Scientist: The starting design is a 74-residue minibinder against a HEAT repeat domain-containing protein.

The target sequence is: MKLSEILNKDDKALFSVCLKVLGETEFNKVKAKAIAAALHCAKDSSELKKVNIARRAINSVLTAELKRKGITNWRQLLNK

The binder starts as: SEEEEEEEEIEKKADRFAEIIEAEAKARGFSESQIAQLKAIRYALFALTGGVGNVEGVKELMRLLVEELEAQQQ

Backbone model:
């Protein structure tokens, strides 16, 4: 997996929606949860697997938090 | 090529980000195993911060991470 694929625009879009919905303070707390999940999920994996597993764990935590706020299709909130 | 140059810049920034994370994790008493894991996933952590590795942002995230890990142990 290339590093440029890890920093793709879908991830950036998800992060943008999280900031809008949660606000800066709550999003920072959710980031901490996402990192904790990534540490747990990536344990004992090869380096490339660790990065991919960590990315998926982060996205899973973020989407679950949005779902808890009643947002199941976060892509519909993308606008400028 | 521009793609190769961009990839090199991302790696450089993620490595610098990992250095900041390591310093802050050591200051906060993270185990060597935890620090190794944070460094191994540095690219994912770098992405989560929007590709910006500022020291003050890392300090706040590490503080909140400590709180979250302690809460999970309860």
């Amino acid at each position: 997996m290339k590093l440029s694929e890890i920093l793709n625009k879908d991830d950036k879009a998800l992060f943008s929606v999280c900031l809008k919905v949660l606000g800066e303070t709550e999003f920072n707390k959710v980031k901490a949860k996402a990192i904790a999940a990534a540490l747990h999920c990536a344990k004992d994996s090869s380096e490339l697997k660790k990065v991919n597993i960590a990315r998926r764990a982060i996205n899973s935590v973020l989407t679950a938090e949005l779902k808890r706020k009643g947002i199941t299709n976060w892509r519909q909130l993308l606008n400028k | 090529s521009e793609e190769e140059e961009e990839e090199e810049e991302i790696e450089k920034k993620a490595d610098r980000f990992a250095e900041i994370i390591e310093a802050e994790a050591k200051a906060r008493g993270f185990s060597e195993s935890q620090i190794a894991q944070l460094k191994a996933i540095r690219y994912a952590l770098f992405a989560l911060t929007g590709g910006v590795g500022n020291v003050e942002g890392v300090k706040e995230l590490m503080r909140l991470l400590v709180e979250e890990l302690e809460a999970q142990q309860q």

How does it sit?

Colleague: Every structure and binding effect here is a computer prediction, not a measurement. The binder's second helix lays Ile41, Tyr43, Leu45 and Leu48 against a largely hydrophobic, helical target surface. Its first helix meets the target's Leu3, Ser4 and Leu7, and its third runs along the target from Asn28 to Ala36. This design is our initial baseline.

Scientist: What does swapping the binder's arginine 42 to glutamate do?

Colleague: Arg42, on the second helix, forms a salt bridge with target Glu47. The mutant ranks lower. It has no reliable pose, but replacing an attraction with two facing negative charges is a likely cause.

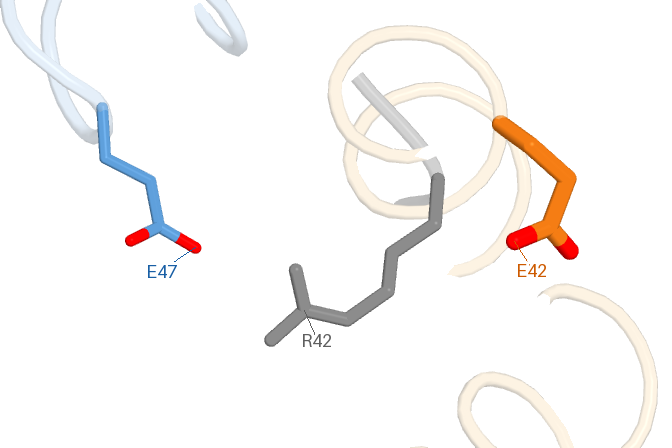
Arginine 42 to glutamate, overlaid on the baseline pose near target Glu47, with the old side chain gray, the new one orange and target residues blue. Dashes in these pictures mark polar contacts in a single prediction; the text counts only contacts that most of the models share.

Scientist: And leucine 48 to methionine?

Colleague: Leu48 nestles among the target's Phe15, Lys31, Ile35 and Ile58. The ranking is essentially unchanged, so leucine stays. Methionine keeps the same partners, suggesting that one flexible hydrophobic chain can stand in for the other.

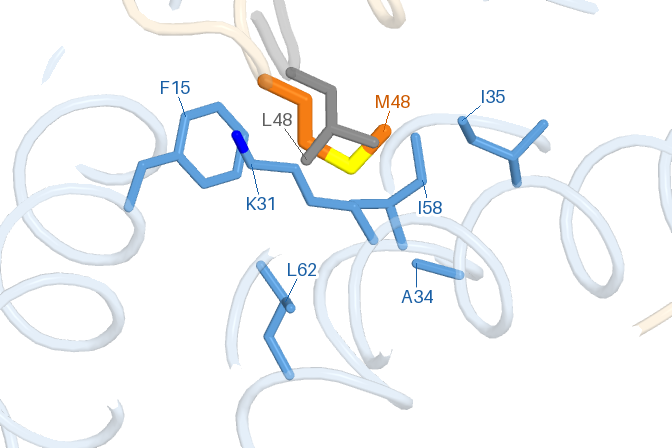
Leucine 48 to methionine, among target Phe15, Lys31, Ile35 and Ile58.

Scientist: What about glutamate 68 to aspartate together with leucine 69 to arginine?

Colleague: On the third helix, Glu68 rests against target Ala32 and Lys33, and Leu69 against Ala36. The calculation disfavors the pair and leaves the binder's placement uncertain. Either aspartate's shorter reach or the loss of a nonpolar contact could be responsible.

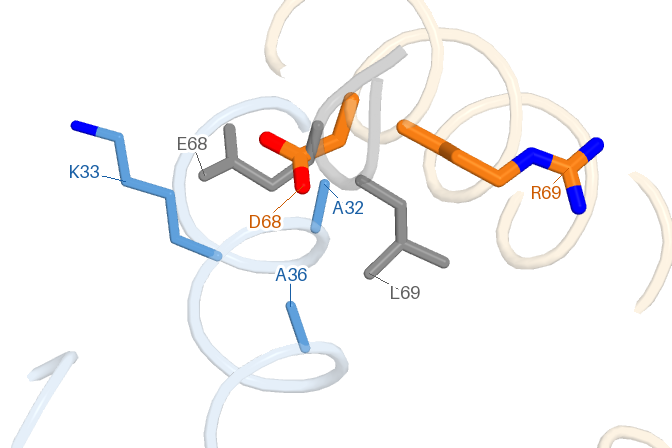
Glutamate 68 to aspartate and leucine 69 to arginine, beside target Ala32, Lys33 and Ala36.

Scientist: How does leucine 65 to phenylalanine fare?

Colleague: Leu65, also on the third helix, touches target Ile35 and Ala36. This mutant is predicted to bind worse. No dependable pose emerges, though a rigid ring may be too bulky where the helices meet.

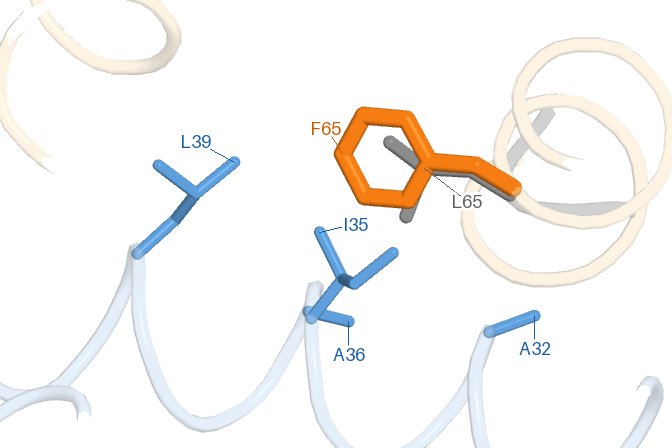
Leucine 65 to phenylalanine, facing target Ile35, Ala36 and Leu39.

Scientist: Suppose we change phenylalanine 46 to lysine.

Colleague: Phe46, on the second helix, only grazes target Leu7. The mutant ranks far lower and cannot be placed with confidence. That faint contact doesn't explain so large a drop; perhaps the ring supports the binder's own fold.

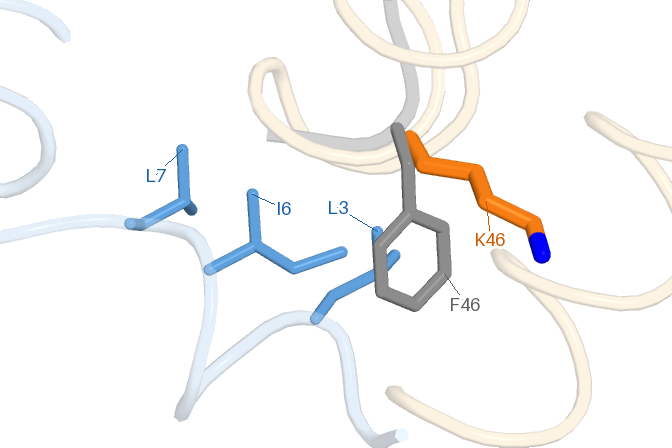
Phenylalanine 46 to lysine, near target Leu3, Ile6 and Leu7.

Scientist: What happens with leucine 69 to phenylalanine?

Colleague: Leu69 covers target Ala36. We expect a weaker binder from this swap. Its geometry is unresolved, but since both side chains are hydrophobic, shape probably matters here too.

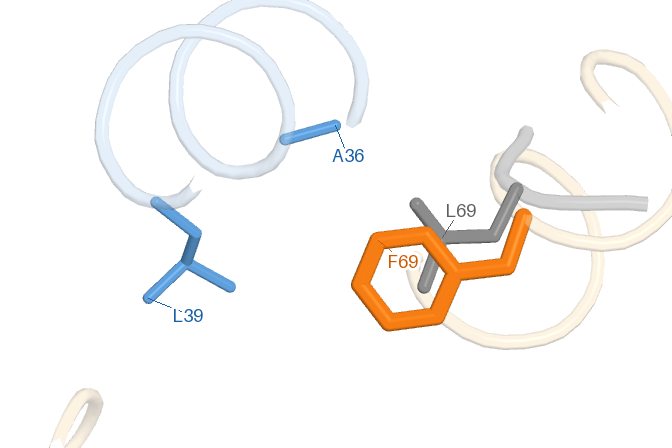
Leucine 69 to phenylalanine, beside target Ala36 and Leu39.

Scientist: And glutamine 37 to threonine?

Colleague: Gln37, on the second helix, just brushes target Leu39 and Lys43. The mutant ranks higher and becomes the baseline. Thr37 presses against target Leu39 and hydrogen-bonds to Lys50, so its methyl and hydroxyl groups seem to suit this mixed surface. Other contacts shift as well: binder Ser33 gains a hydrogen bond to the backbone of target Lys43, while binder Glu7 loses one to target Ser4.

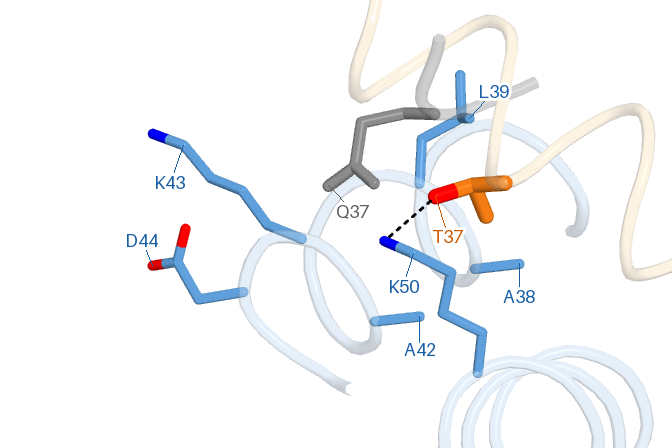
Glutamine 37 to threonine, with target Leu39, Lys43 and Lys50.

Scientist: How about glutamate 68 to arginine plus leucine 69 to alanine?

Colleague: The original residues lie over target Ala32, Lys33 and Ala36. Predicted binding is worse. Arg68 retains only Lys33, and Ala69 makes no lasting contact. Lost packing or a positive charge beside that lysine might be the cost, but the two swaps can't be separated.

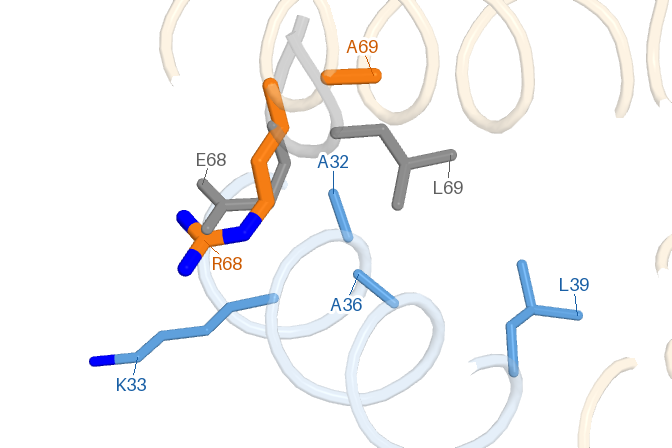
Glutamate 68 to arginine and leucine 69 to alanine, near target Ala32, Lys33 and Ala36.

Scientist: What comes of leucine 48 to isoleucine with glutamine 72 to aspartate?

Colleague: In this baseline, Leu48 contacts target Phe15, Phe27 and Lys31, and its backbone hydrogen-bonds to that lysine. Gln72, on the third helix, hardly reaches target Ala36. The calculation strongly disfavors the combination, yielding no trustworthy pose. Isoleucine's branching near the backbone may fit poorly, although the aspartate could also contribute.

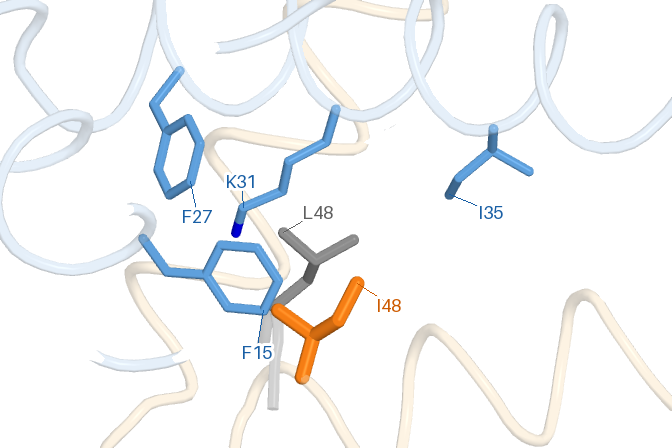
Leucine 48 to isoleucine, overlaid on the baseline pose among target Phe15, Phe27, Lys31 and Ile35.

Scientist: And tyrosine 43 to asparagine?

Colleague: Tyr43 leans on target Leu3 and Ile6. The mutant is expected to be a much weaker binder. Its position is uncertain, but a short polar amide presumably cannot cover those hydrophobic residues as the ring does.

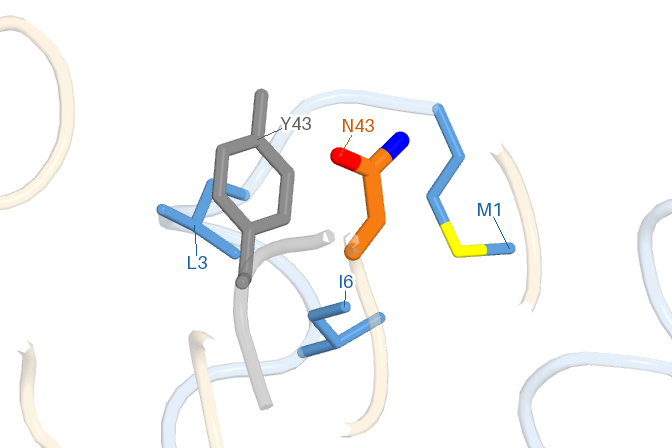
Tyrosine 43 to asparagine, beside target Met1, Leu3 and Ile6.

Scientist: What if we combine glutamate 7 to serine with threonine 37 to asparagine?

Colleague: Glu7, on the first helix, now only skims target Ser4, while Thr37 engages Leu39 and Lys50. Together the swaps rank lower. Ser7 hydrogen-bonds to target Ser4, and Asn37 keeps the bond to Lys50 but gives up Leu39. Lost packing, there and elsewhere, may outweigh the added hydrogen bond, though neither swap is tested alone.

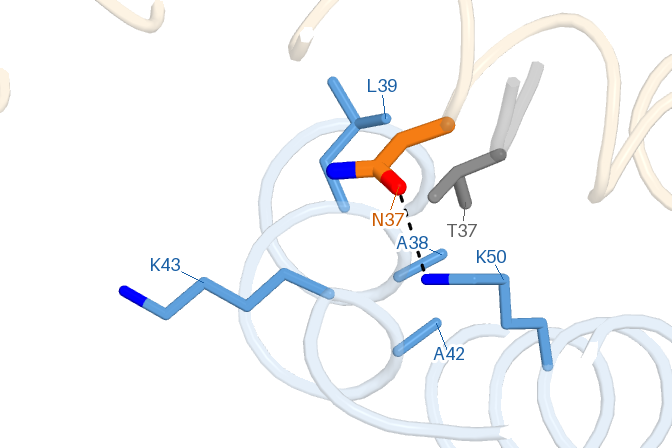
Threonine 37 to asparagine, with target Leu39 and Lys50.

Scientist: What does isoleucine 41 to arginine do?

Colleague: Ile41 sits against target Ala54. This mutant is predicted to bind far worse. There is no convincing pose to inspect; a long, charged side chain probably finds neither room nor a partner in that nonpolar spot.

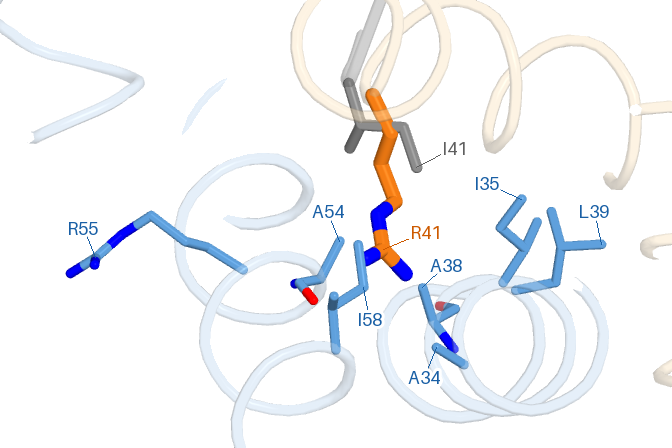
Isoleucine 41 to arginine, overlaid on the baseline pose near target Ile35, Ala38, Ala54 and Ile58.

Scientist: And serine 33 to glutamate?

Colleague: Ser33, on the second helix, hydrogen-bonds to the backbone of target Lys43. The calculation favors this swap, and it joins the baseline. Glu33 lies along the target's Lys43, hydrogen-bonds to the backbone of Asp44 and forms a salt bridge with Lys50. Those attractions apparently outweigh having Asp44's negative charge close by.

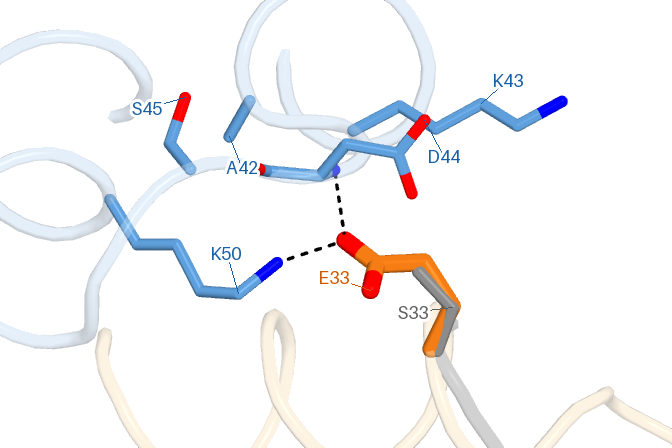
Serine 33 to glutamate, near target Lys43, Asp44 and Lys50.

Scientist: How does tyrosine 43 to alanine turn out?

Colleague: Tyr43 still covers target Leu3 and Ile6. The mutant ranks far lower, with no well-defined placement. Alanine is nonpolar and suits helices, so this result and the asparagine one both point to the missing ring.

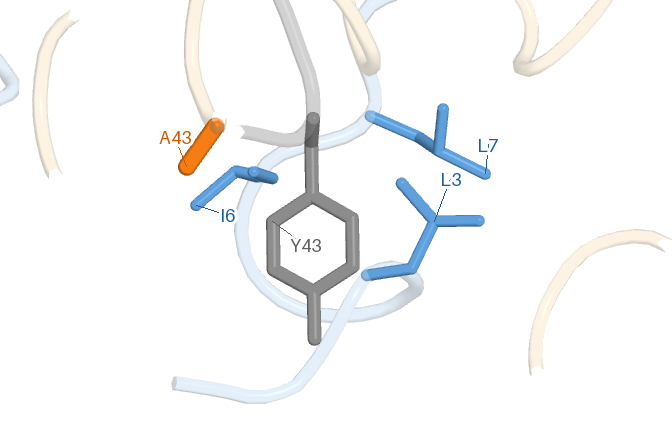
Tyrosine 43 to alanine, beside target Leu3, Ile6 and Leu7.

Scientist: What about alanine 44 to leucine?

Colleague: Ala44, on the second helix, makes only glancing contact with target Leu7 and Phe15 in this baseline. The mutant is predicted to bind better, so leucine is carried forward. Leu44 reaches target Phe15, Ala54, Arg55 and Ile58, and binder Leu48 regains target Ile35. The larger side chain likely fills space that alanine leaves empty.

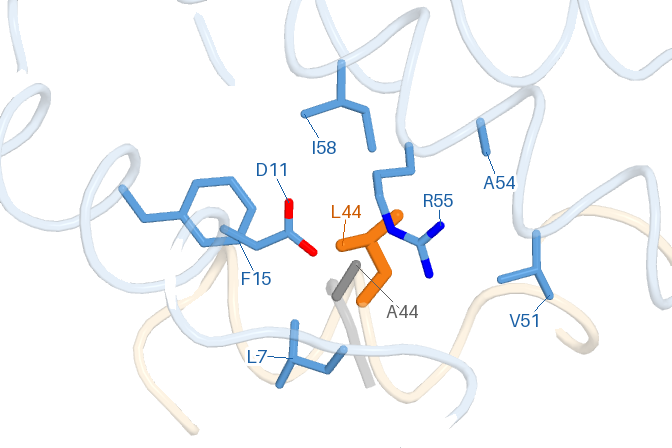
Alanine 44 to leucine, among target Phe15, Ala54, Arg55 and Ile58.

Scientist: And alanine 47 to valine?

Colleague: Ala47, a turn farther along, touches target Leu7 and Phe15. The two designs rank about level, and alanine stays. Valine meets the same residues, so its extra bulk seems tolerated without adding much.

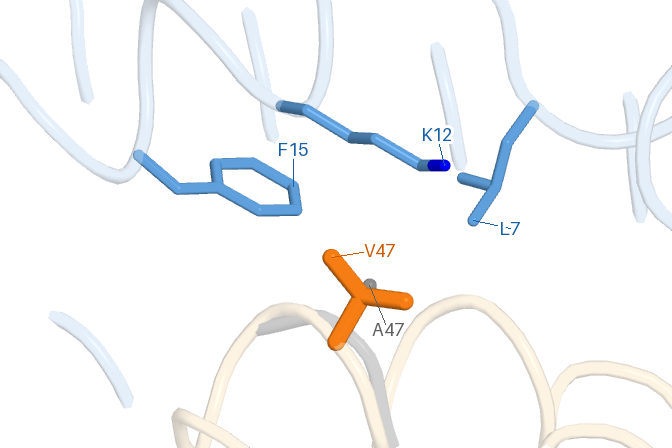
Alanine 47 to valine, with target Leu7, Lys12 and Phe15.

Scientist: Suppose we pair leucine 48 to methionine with leucine 61 to methionine.

Colleague: Leu48 now contacts target Phe15, Phe27, Lys31 and Ile35, and Leu61, on the third helix, also meets Ile35. This mutant is expected to be a stronger binder and takes over as the baseline. Met48 touches target Phe15, Lys31 and Ile58, with a hydrogen bond from its backbone to Lys31, while Met61 keeps Ile35. Binder Leu44 picks up target Leu7 and Asp11. Flexible methionines may help the surfaces settle together. The swap at 48 alone is neutral in the starting design, but the surroundings differ now, so neither methionine can take sole credit.

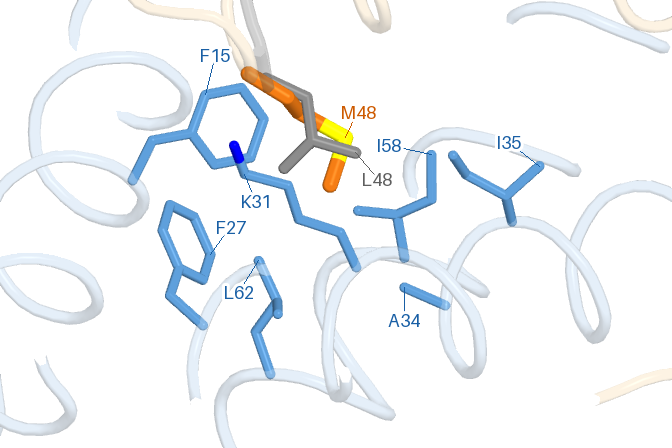
Leucine 48 to methionine, among target Phe15, Phe27, Lys31, Ile35 and Ile58.

Scientist: What happens with leucine 45 to alanine?

Colleague: Leu45 rests on target Ile35. The swap is heavily disfavored by the calculation. Ala45 has no stable contact with the target, and binder Leu44 loses target Leu7. Binder Met48 picks up Ile35, but that apparently cannot make up for the gap.

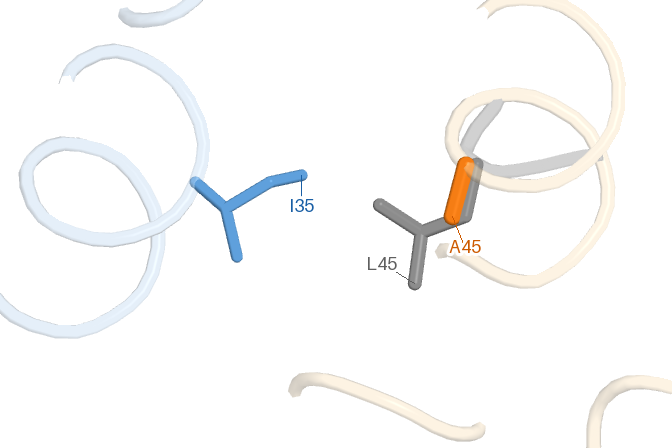
Leucine 45 to alanine, beside target Ile35.

Scientist: Where does that leave the design?

Colleague: The best overall carries serine 33 to glutamate, glutamine 37 to threonine, alanine 44 to leucine, leucine 48 to methionine and leucine 61 to methionine. It ranks far higher than the start, and its interface is predicted with confidence.

Its sequence is: SEEEEEEEEIEKKADRFAEIIEAEAKARGFSEEQIATLKAIRYLLFAMTGGVGNVEGVKEMMRLLVEELEAQQQ

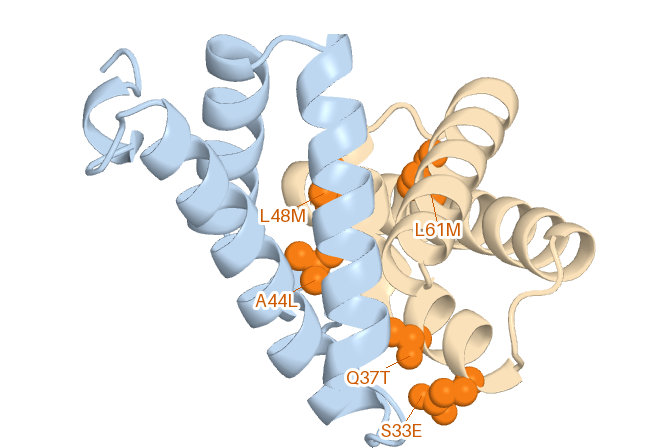
The whole final complex, with the target pale blue, the binder pale orange and side chains that differ from the start as orange spheres.

Scientist: So what does this target want from a binder?

Colleague: The predictions favor a closely fitted hydrophobic face on the binder's second helix. That means isoleucine at 41 against target Ala54, an aromatic ring at 43 over Leu3, leucine at 44 reaching Leu7 and Arg55, and leucine at 45 on Ile35. Near target Phe15, alanine or valine serves at 47 and leucine or methionine at 48, with the methionine pair at 48 and 61 preferred. At the polar edge, they favor threonine at 37 and glutamate at 33, both engaging target Lys50. They also favor keeping the binder's Arg42, Phe46, Leu65, Glu68 and Leu69.

The calculations argue against shrinking binder positions 43 or 45, putting a positive charge at 41 or 46, reversing the charge at 42, or placing phenylalanine at 65 or 69. Added bulk appears to pay only where there is space to fill.